Designing a minibinder against a bacterial acetyltransferase, one mutant at a time

The target is an N-acetyltransferase domain-containing protein from the bacterium Xenorhabdus khoisanae, and the sequence here may be a single domain of it. Enzymes of this broad family typically move an acetyl group from acetyl-CoA onto another molecule.

Target sequence: MKLTDLYEVTAKNMLKFRRIDSHQDHFFDLINELYNTAFPLHEQRSNQGRLSILGVDNYYLYALIDVDVFIGFIGAWKFEDFFYIEHIAISSSLRGQGYGKRVLDAFCTKHCKVVLEIDPVVDEISSKRLRFYQQCGFVTYEILHHHPSYHPDREPHELVILSYPEQLSELSYQAFKDCLIHQVMKPAYL

The site combines several surfaces. One helical stretch runs from E33 to Q48, broken by a loop around F39 and P40, and offers both greasy residues such as L41 and polar ones such as Q44 and N47. Beside it lie the strands holding I88, I90 and E117, and a loop carrying H151 and R154.

The binder is a 65-residue minibinder. Its first helix lies along T37, L41 and N47 of the target, its second faces L41, H42 and R154, and its C-terminal tail runs beside the target's strands.

Starting design: MKKYDVDKEYSLEELAEIFEEYKRLVDEVNSSSEYDPEKFDRAELLAKILKEQGIMNIGGGKNVI

Here is the predicted structure of the unmutated complex.
């Protein structure tokens, strides 16, 4: 194998972010299958809730594709000052292969300011998850965050907020909370 | 309906049955216009069992990478 052949292969190995704006897109079904098994039920929207946000101008559902292979998805909201990653999942068969870092690096480079949420650190698994995001350039916000339930009769749950490339200010955190309550979560209750 | 205990260790065959029931319950809850707290609680129990026994990497929060 010549050096030029190897170089050409590595140069073509780029992640693609395909925006899904119709439930008729083939990738929408692949995303649904992954979504339903990737998160606990209390972190999931109903089917109707997921369809209702698909047409919202500032909601971006991305299929993640590496050389024609579906590797996962991002569901994200564009707000005035940042992108919020509501849901992100890598296909279960492809986890632990560096796709998460590649995806986040590309997303954060393109969108510049990014906010997401993870579980509180209570064990080695959650500690490794926090370290992974820190290696991607995310910084924790120190205030205890209570995420509203996707289901009307359920209690809020605790999550840790992370932001790229720097810690949220108190003003930015309040802006995030307002966007979360009035834009992100509102369709879950319909 | 089988009763499961989060503190119990299950065989791979039993965990496969638990996973199939979990997927069915998630589908029923997400496709229903009516809230069924018993189905919801059942699904959450099964998810906890699957997570603790390493079958699903169901993270807390909304990211699995």
């Amino acid at each position: 194998m010549k050096l030029t052949d190897l170089y050409e292969v590595t140069a073509k190995n780029m992640l693609k972010f395909r925006r899904i704006d119709s439930h008729q897109d083939h990738f929408f079904d692949l995303i649904n299958e992954l979504y339903n098994t990737a998160f606990p039920l209390h972190e999931q929207r109903s089917n109707q809730g997921r369809l209702s946000i698909l047409g919202v101008d500032n909601y971006y559902l991305y299929a993640l594709i590496d050389v024609d292979v579906f590797i996962g998805f991002i569901g994200a909201w564009k707000f005035e000052d940042f992108f919020y990653i509501e849901h992100i999942a890598i296909s279960s068969s492809l986890r632990g292969q560096g796709y998460g870092k590649r995806v986040l690096d590309a997303f954060c480079t393109k969108h510049c300011k990014v906010v997401l949420e993870i579980d509180p650190v209570v064990d080695e698994i959650s500690s490794k998850r926090l370290r992974f995001y820190q290696q991607c350039g995310f910084v924790t916000y120190e205030i205890l965050h209570h995420h509203p339930s996707y289901h009307p009769d359920r209690e809020p749950h605790e999550l840790v907020i992370l932001s790229y490339p720097e810690q949220l200010s108190e003003l930015s955190y309040q802006a995030f909370k307002d966007c979360l309550i009035h834009q992100v979560m509102k369709p879950a209750y319909l | 309906m089988k009763k499961y205990d989060v503190d119990k260790e299950y065989s791979l065959e039993e965990l496969a049955e638990i996973f199939e029931e979990y997927k069915r319950l998630v589908d029923e809850v997400n496709s229903s216009s009516e809230y069924d707290p018993e189905k919801f609680d059942r699904a959450e129990l099964l998810a906890k069992i699957l997570k603790e026994q390493g079958i699903m990497n169901i993270g807390g929060g909304k990211n699995v990478i």

Structures and effects alike were computed, the effects from scoring of the interface; nothing was measured in the lab. Each mutant is built on the current lead, which at first is the starting design.

1. E44L swaps an acid for a greasy side chain in the binder's second helix. E44 hydrogen-bonds to the target's H42 and to the backbone of L41. Benchmarked against the current lead, the E44L mutant is predicted to rank lower for binding, so the lead stays. L44 only grazes L41, H42 and R154. Leucine cannot replace the lost hydrogen bonds, which probably explains the drop.

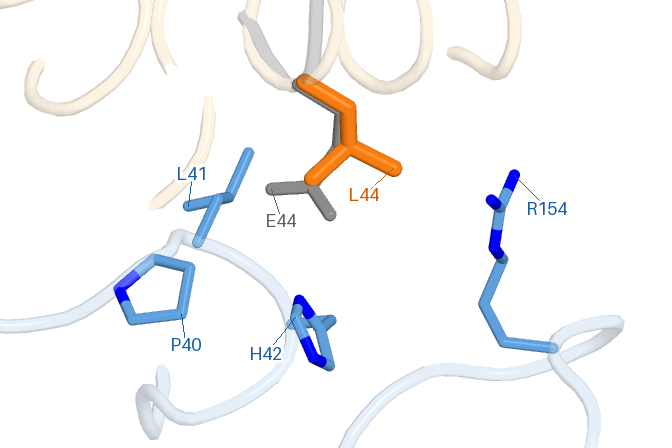
E44L in close-up, with the old side chain gray, the new one orange and target residues P40, L41, H42 and R154 blue. In every panel, a dashed line is a polar contact in that particular model; the text goes by what most predictions agree on, which may be fewer bonds.

2. S31D + N63Y changes the end of helix 1 and the C-terminal tail. S31 hardly meets the target's N47, while N63 hydrogen-bonds to Y133 and the backbone of E117. What this mutant does to predicted binding, relative to the current lead, is reduce it, and the lead stays. Yet D31 gains a hydrogen bond to N47, and Y63 lies against much more of the strands, including I85, I88 and I118. These contacts don't explain the result.

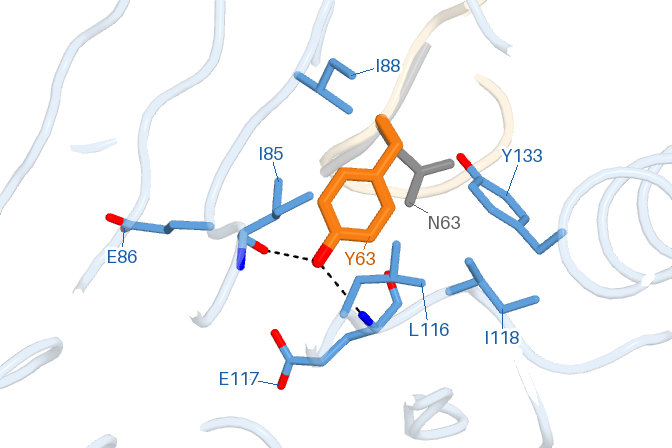
N63Y in close-up, with target residues I85, E86, I88, L116, E117, I118 and Y133.

3. N30D + E44L pairs a helix 1 mutation with the earlier leucine. N30 hydrogen-bonds to the target's Q44, rests on S46 and shares a backbone-to-backbone hydrogen bond with N47; E44 holds H42 and L41 as before. What N30D + E44L produces, where the target is concerned, is far weaker predicted binding. The lead stays. The model places neither new side chain with confidence, so the contacts offer no explanation, and the two effects cannot be separated.

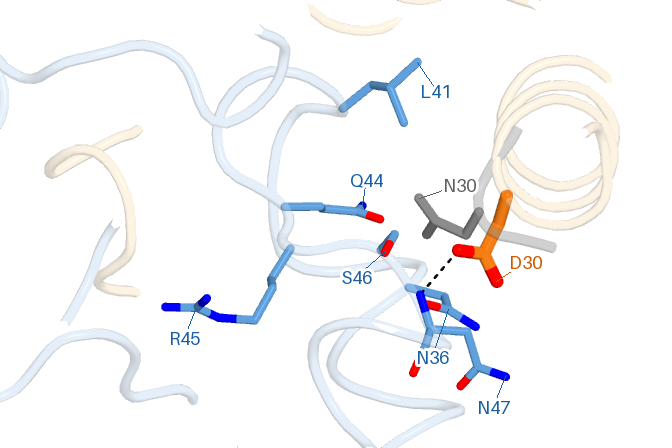
N30D in close-up, with target residues N36, L41, Q44, R45, S46 and N47.

4. N30Y puts a large aromatic ring at the same helix 1 position, where asparagine meets Q44, S46 and N47. Benchmarked against the current lead, the N30Y mutant is predicted to rank far lower for binding, and the lead stays. Y30 hydrogen-bonds to the target's N32 and N47 and leans on N36, but the contacts with Q44 and S46 and the backbone pairing with N47 are gone. Tyrosine's bulk is the likely problem.

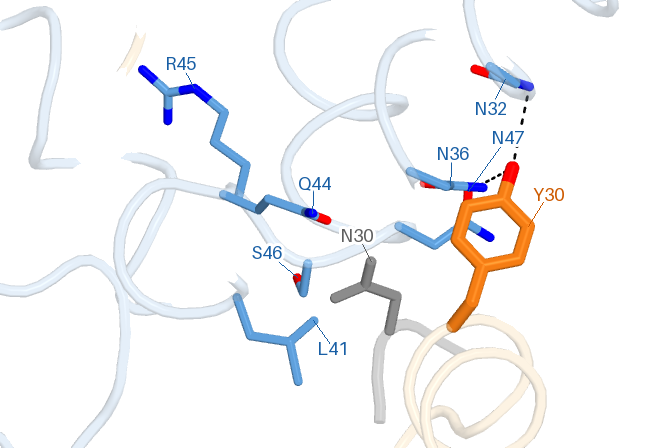
N30Y in close-up, with target residues N32, N36, L41, Q44, R45, S46 and N47.

5. K23Q + K62N removes two positive charges. K23, in helix 1, rests on the target's T37. K62, in the tail, makes a salt bridge with E117 and reaches E43, H87 and Y150, among others. What this mutant does to predicted binding, relative to the current lead, is essentially nothing, and the lead stays. Q23 keeps T37, while N62 settles for I88, Y133 and the backbone of E117. The binder also shifts on the target, and new hydrogen bonds to R129 may help offset the losses.

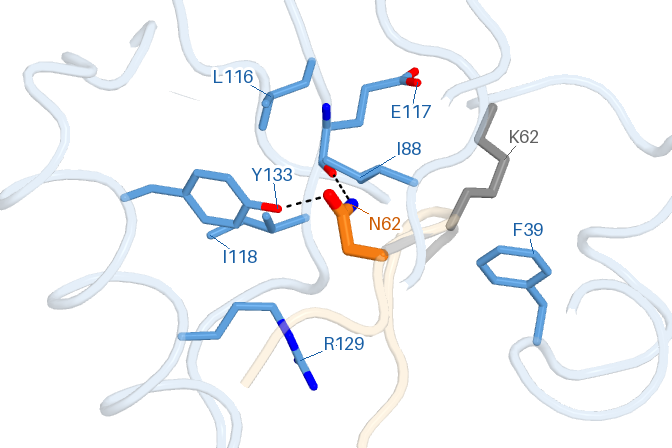
K62N in close-up, with target residues F39, I88, L116, E117, I118, R129 and Y133.

6. F40Y + K51Y places two tyrosines in helix 2. F40 packs against the target's L41, H42, H151 and R154; K51 hardly meets D119. What F40Y + K51Y produces, where the target is concerned, is tighter predicted binding, and this mutant becomes the current lead. Y40 keeps the same neighbors, while Y51 hydrogen-bonds to D123 and packs on I125. A ring with a hydroxyl suits that mixed spot, a plausible source of the gain, though the pair was never split.

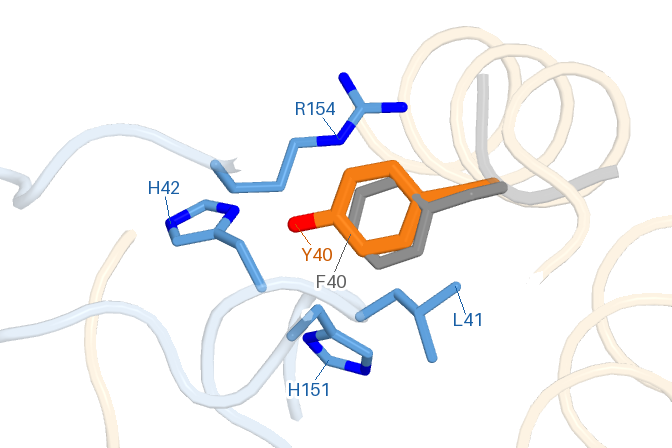
F40Y in close-up, with target residues L41, H42, H151 and R154.

7. N30L + I58L tests leucine twice. N30 still holds the target's Q44, S46 and N47, and I58, in the loop after helix 2, packs on F39 and P40. Benchmarked against the current lead, the N30L + I58L mutant is predicted to rank far lower for binding, so the lead stays. L58 keeps its neighbors and adds A38. L30 keeps the backbone pairing with N47 and packs on L41, Q44 and S46, but leucine cannot hydrogen-bond to Q44, a likely part of the cost.

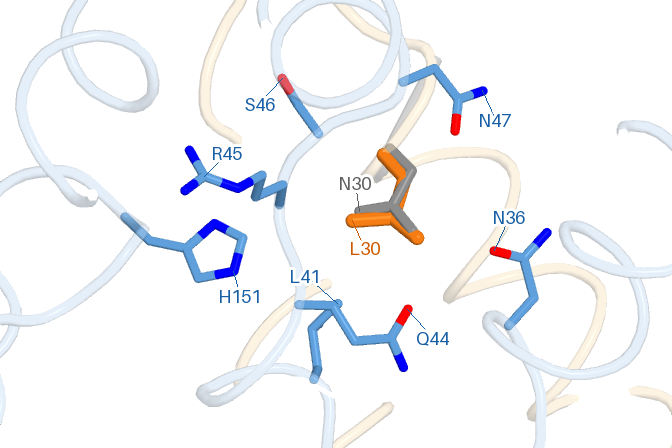
N30L in close-up, with target residues N36, L41, Q44, R45, S46, N47 and H151.

8. Y51V + I65R alters helix 2 and the binder's last residue. Y51 hydrogen-bonds to the target's D123 and packs on I125; I65 packs on I88, G100 and F132. What this mutant does to predicted binding, relative to the current lead, is reduce it, and the lead stays. V51 has no steady contact with the target, and R65 keeps only F132. Losing tyrosine's polar and aromatic contacts probably hurts, but R65 may share the blame.

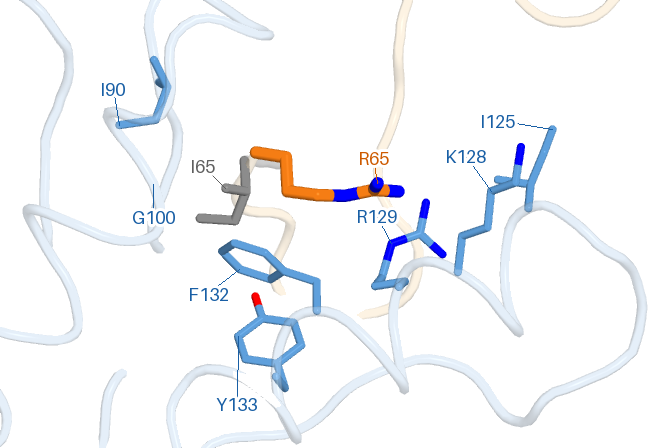
I65R in close-up, with target residues I90, G100, I125, K128, R129, F132 and Y133.

9. A47E + I65D introduces two acids. A47, in helix 2, has no steady contact with the target, while I65 packs on I88, G100 and F132. What A47E + I65D produces, where the target is concerned, is tighter predicted binding, and this mutant becomes the current lead. E47 packs on P40 and hydrogen-bonds to the backbone of L41; D65 only grazes R95, G96 and R129. The new hydrogen bond may contribute, but the pair shares the credit.

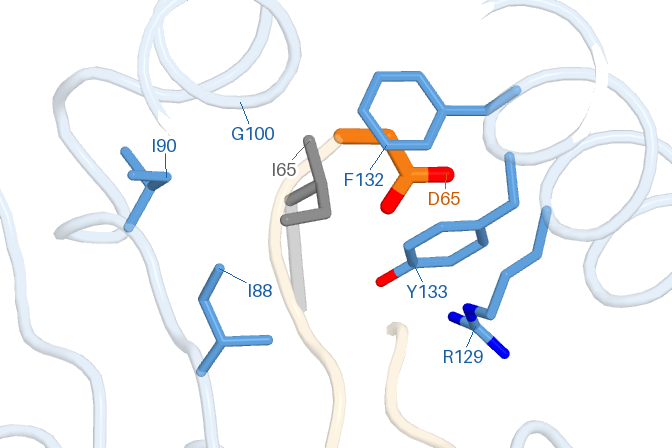
I65D in close-up, with target residues I88, I90, G100, R129, F132 and Y133.

10. Y22R replaces an aromatic residue in helix 1 with a long, positively charged one. In the current lead, Y22 only brushes the target's N36, F39, L41 and Q44. Benchmarked against that lead, the Y22R mutant is predicted to rank higher for binding and takes its place. R22 hydrogen-bonds to N36 and to the backbones of N36 and F39, and neighboring K23 gains a salt bridge with E33. Arginine's ability to form several hydrogen bonds likely suits this polar edge.

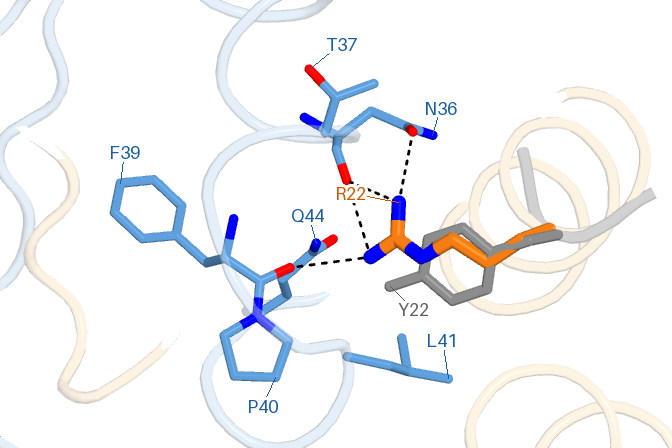
Y22R in close-up, with target residues N36, T37, F39, P40, L41 and Q44.

11. Y35E + K62P changes the loop between the helices and the tail. Y35 packs on the target's P152 and hydrogen-bonds to R154. K62 hydrogen-bonds to the backbones of I85 and E86 and lies along I88, L116 and Y133. What this mutant does to predicted binding, relative to the current lead, is essentially nothing, so the lead stays. E35 just brushes P152, and P62 keeps only I88 and Y133. The contacts don't show why such losses cost so little.

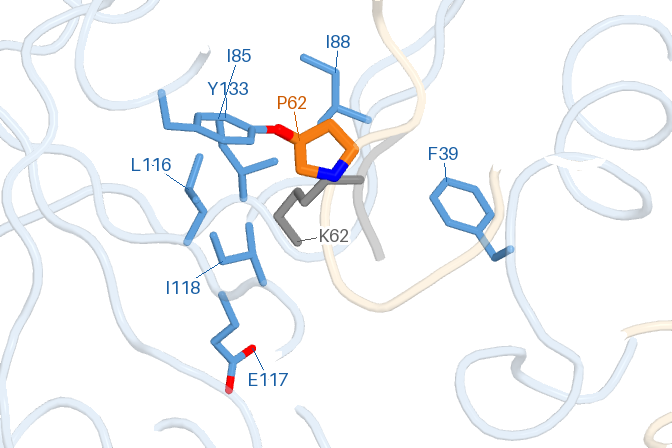
K62P in close-up, with target residues F39, I85, I88, L116, E117, I118 and Y133.

12. V26D puts an acid in the middle of helix 1, where valine packs on the target's N36 and L41. What V26D produces, where the target is concerned, is weaker predicted binding, and the lead stays. D26 still touches L41 and gains a hydrogen bond to Q44, but R22 loses its bond to the N36 side chain. A charge beside greasy L41 is probably a poor trade for valine.

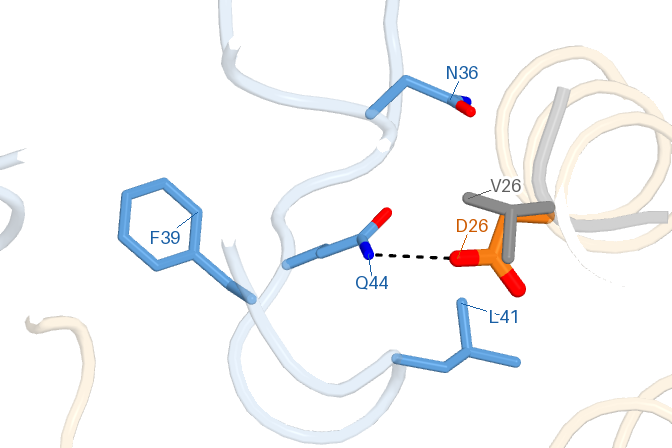
V26D in close-up, with target residues N36, F39, L41 and Q44.

13. N30L + E44L joins two leucines already seen in other mutants. N30 holds the target's Q44, S46 and N47; in this lead, E44 hardly meets H42 and R154. Benchmarked against the current lead, the N30L + E44L mutant is predicted to rank far lower for binding, and the lead stays. L30 again packs on L41, Q44 and S46 without the Q44 hydrogen bond, whose loss likely matters, while L44 just grazes R154.

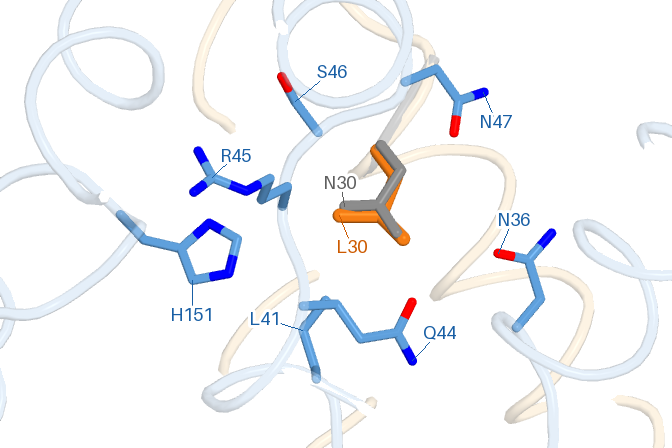
N30L in close-up, now beside the later lead's contacts, with target residues N36, L41, Q44, R45, S46, N47 and H151.

14. D65S trades the last residue's acid for a small, neutral side chain. D65 only grazes the target's R95, G96 and R129. What this mutant does to predicted binding, relative to the current lead, is essentially nothing, and the lead stays. S65 is just as loosely placed, near I90, G96 and F132. With so little contact before or after, the charge probably matters little here.

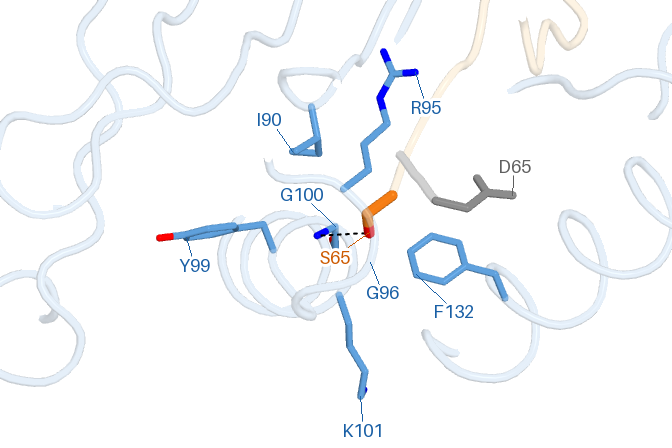
D65S in close-up, with target residues I90, R95, G96, Y99, G100, K101 and F132.

15. R22P + E44R changes both helices. R22 hydrogen-bonds to the target's N36 and to the backbone of F39, while E44 hardly meets H42 and R154. What R22P + E44R produces, where the target is concerned, is weaker predicted binding, so the lead stays. R44 gains a hydrogen bond to H42, but P22 has no steady contact, and K23 loses its salt bridge with E33. Proline's side chain cannot hydrogen-bond, a likely part of the loss.

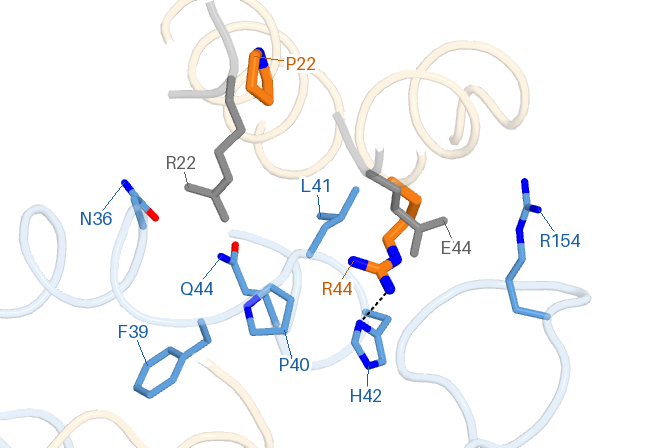
R22P + E44R in close-up, with target residues N36, F39, P40, L41, H42, Q44 and R154.

16. F19I + N30D changes two helix 1 positions. F19 packs on the target's T37, and N30 holds Q44, S46 and N47. Benchmarked against the current lead, the F19I + N30D mutant is predicted to rank far lower for binding, and the lead stays. I19 has no steady contact. D30 reaches only N47, through its backbone, and misses Q44 and S46. Aspartate resembles asparagine in size but carries a charge, which may be what this spot rejects.

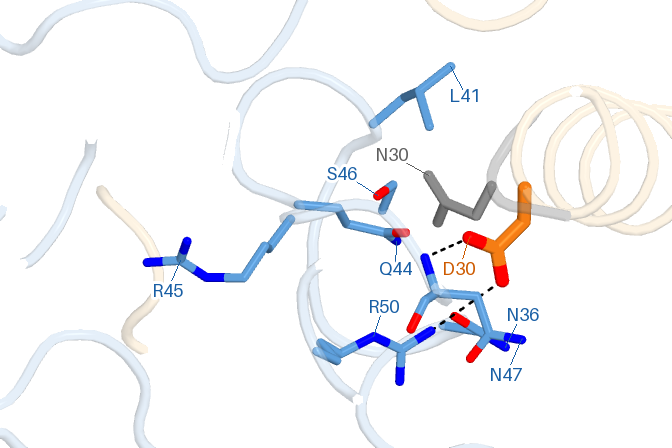
N30D in close-up, with target residues N36, L41, Q44, R45, S46, N47 and R50.

The best design overall is therefore the Y22R mutant, which also carries F40Y, K51Y, A47E and I65D. It is predicted to bind far better than the starting design.

Final design: MKKYDVDKEYSLEELAEIFEERKRLVDEVNSSSEYDPEKYDRAELLEKILYEQGIMNIGGGKNVD

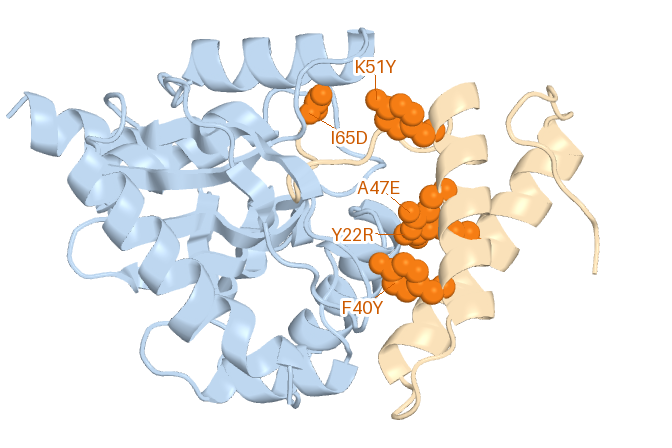
The whole final complex, with the target pale blue, the binder pale orange and the side chains that differ from the start shown as orange spheres.

What does this target want from a binder? The predictions favor asparagine at 30 most clearly: tyrosine alone, and leucine or aspartate in combinations, all came out far worse. This position needs a modest, neutral, polar side chain that can meet Q44, S46 and N47. Nearby, position 26 favors a small greasy residue against L41, not an acid, and position 22 favors arginine, which reaches N36 and the backbone of F39.

On the second helix, tyrosine at 51 and glutamate at 47 look useful for reaching D123 and the backbone of L41, though each arrived with a partner. Position 40 keeps an aromatic ring against L41, H42 and R154; whether tyrosine beats phenylalanine there is unresolved. Glutamate at 44 is favored over leucine in the starting design, while arginine there was tried only alongside R22P.

The tail is more forgiving in places. Aspartate and serine at 65 score alike, and changes at 62 were tolerated in both pairs that included them. More contact is no guarantee, as the N63Y pair shows. Above all, the predictions favor avoiding greasy, bulky or charged replacements at 30, an acid at 26, and the loss of arginine's hydrogen bonds at 22.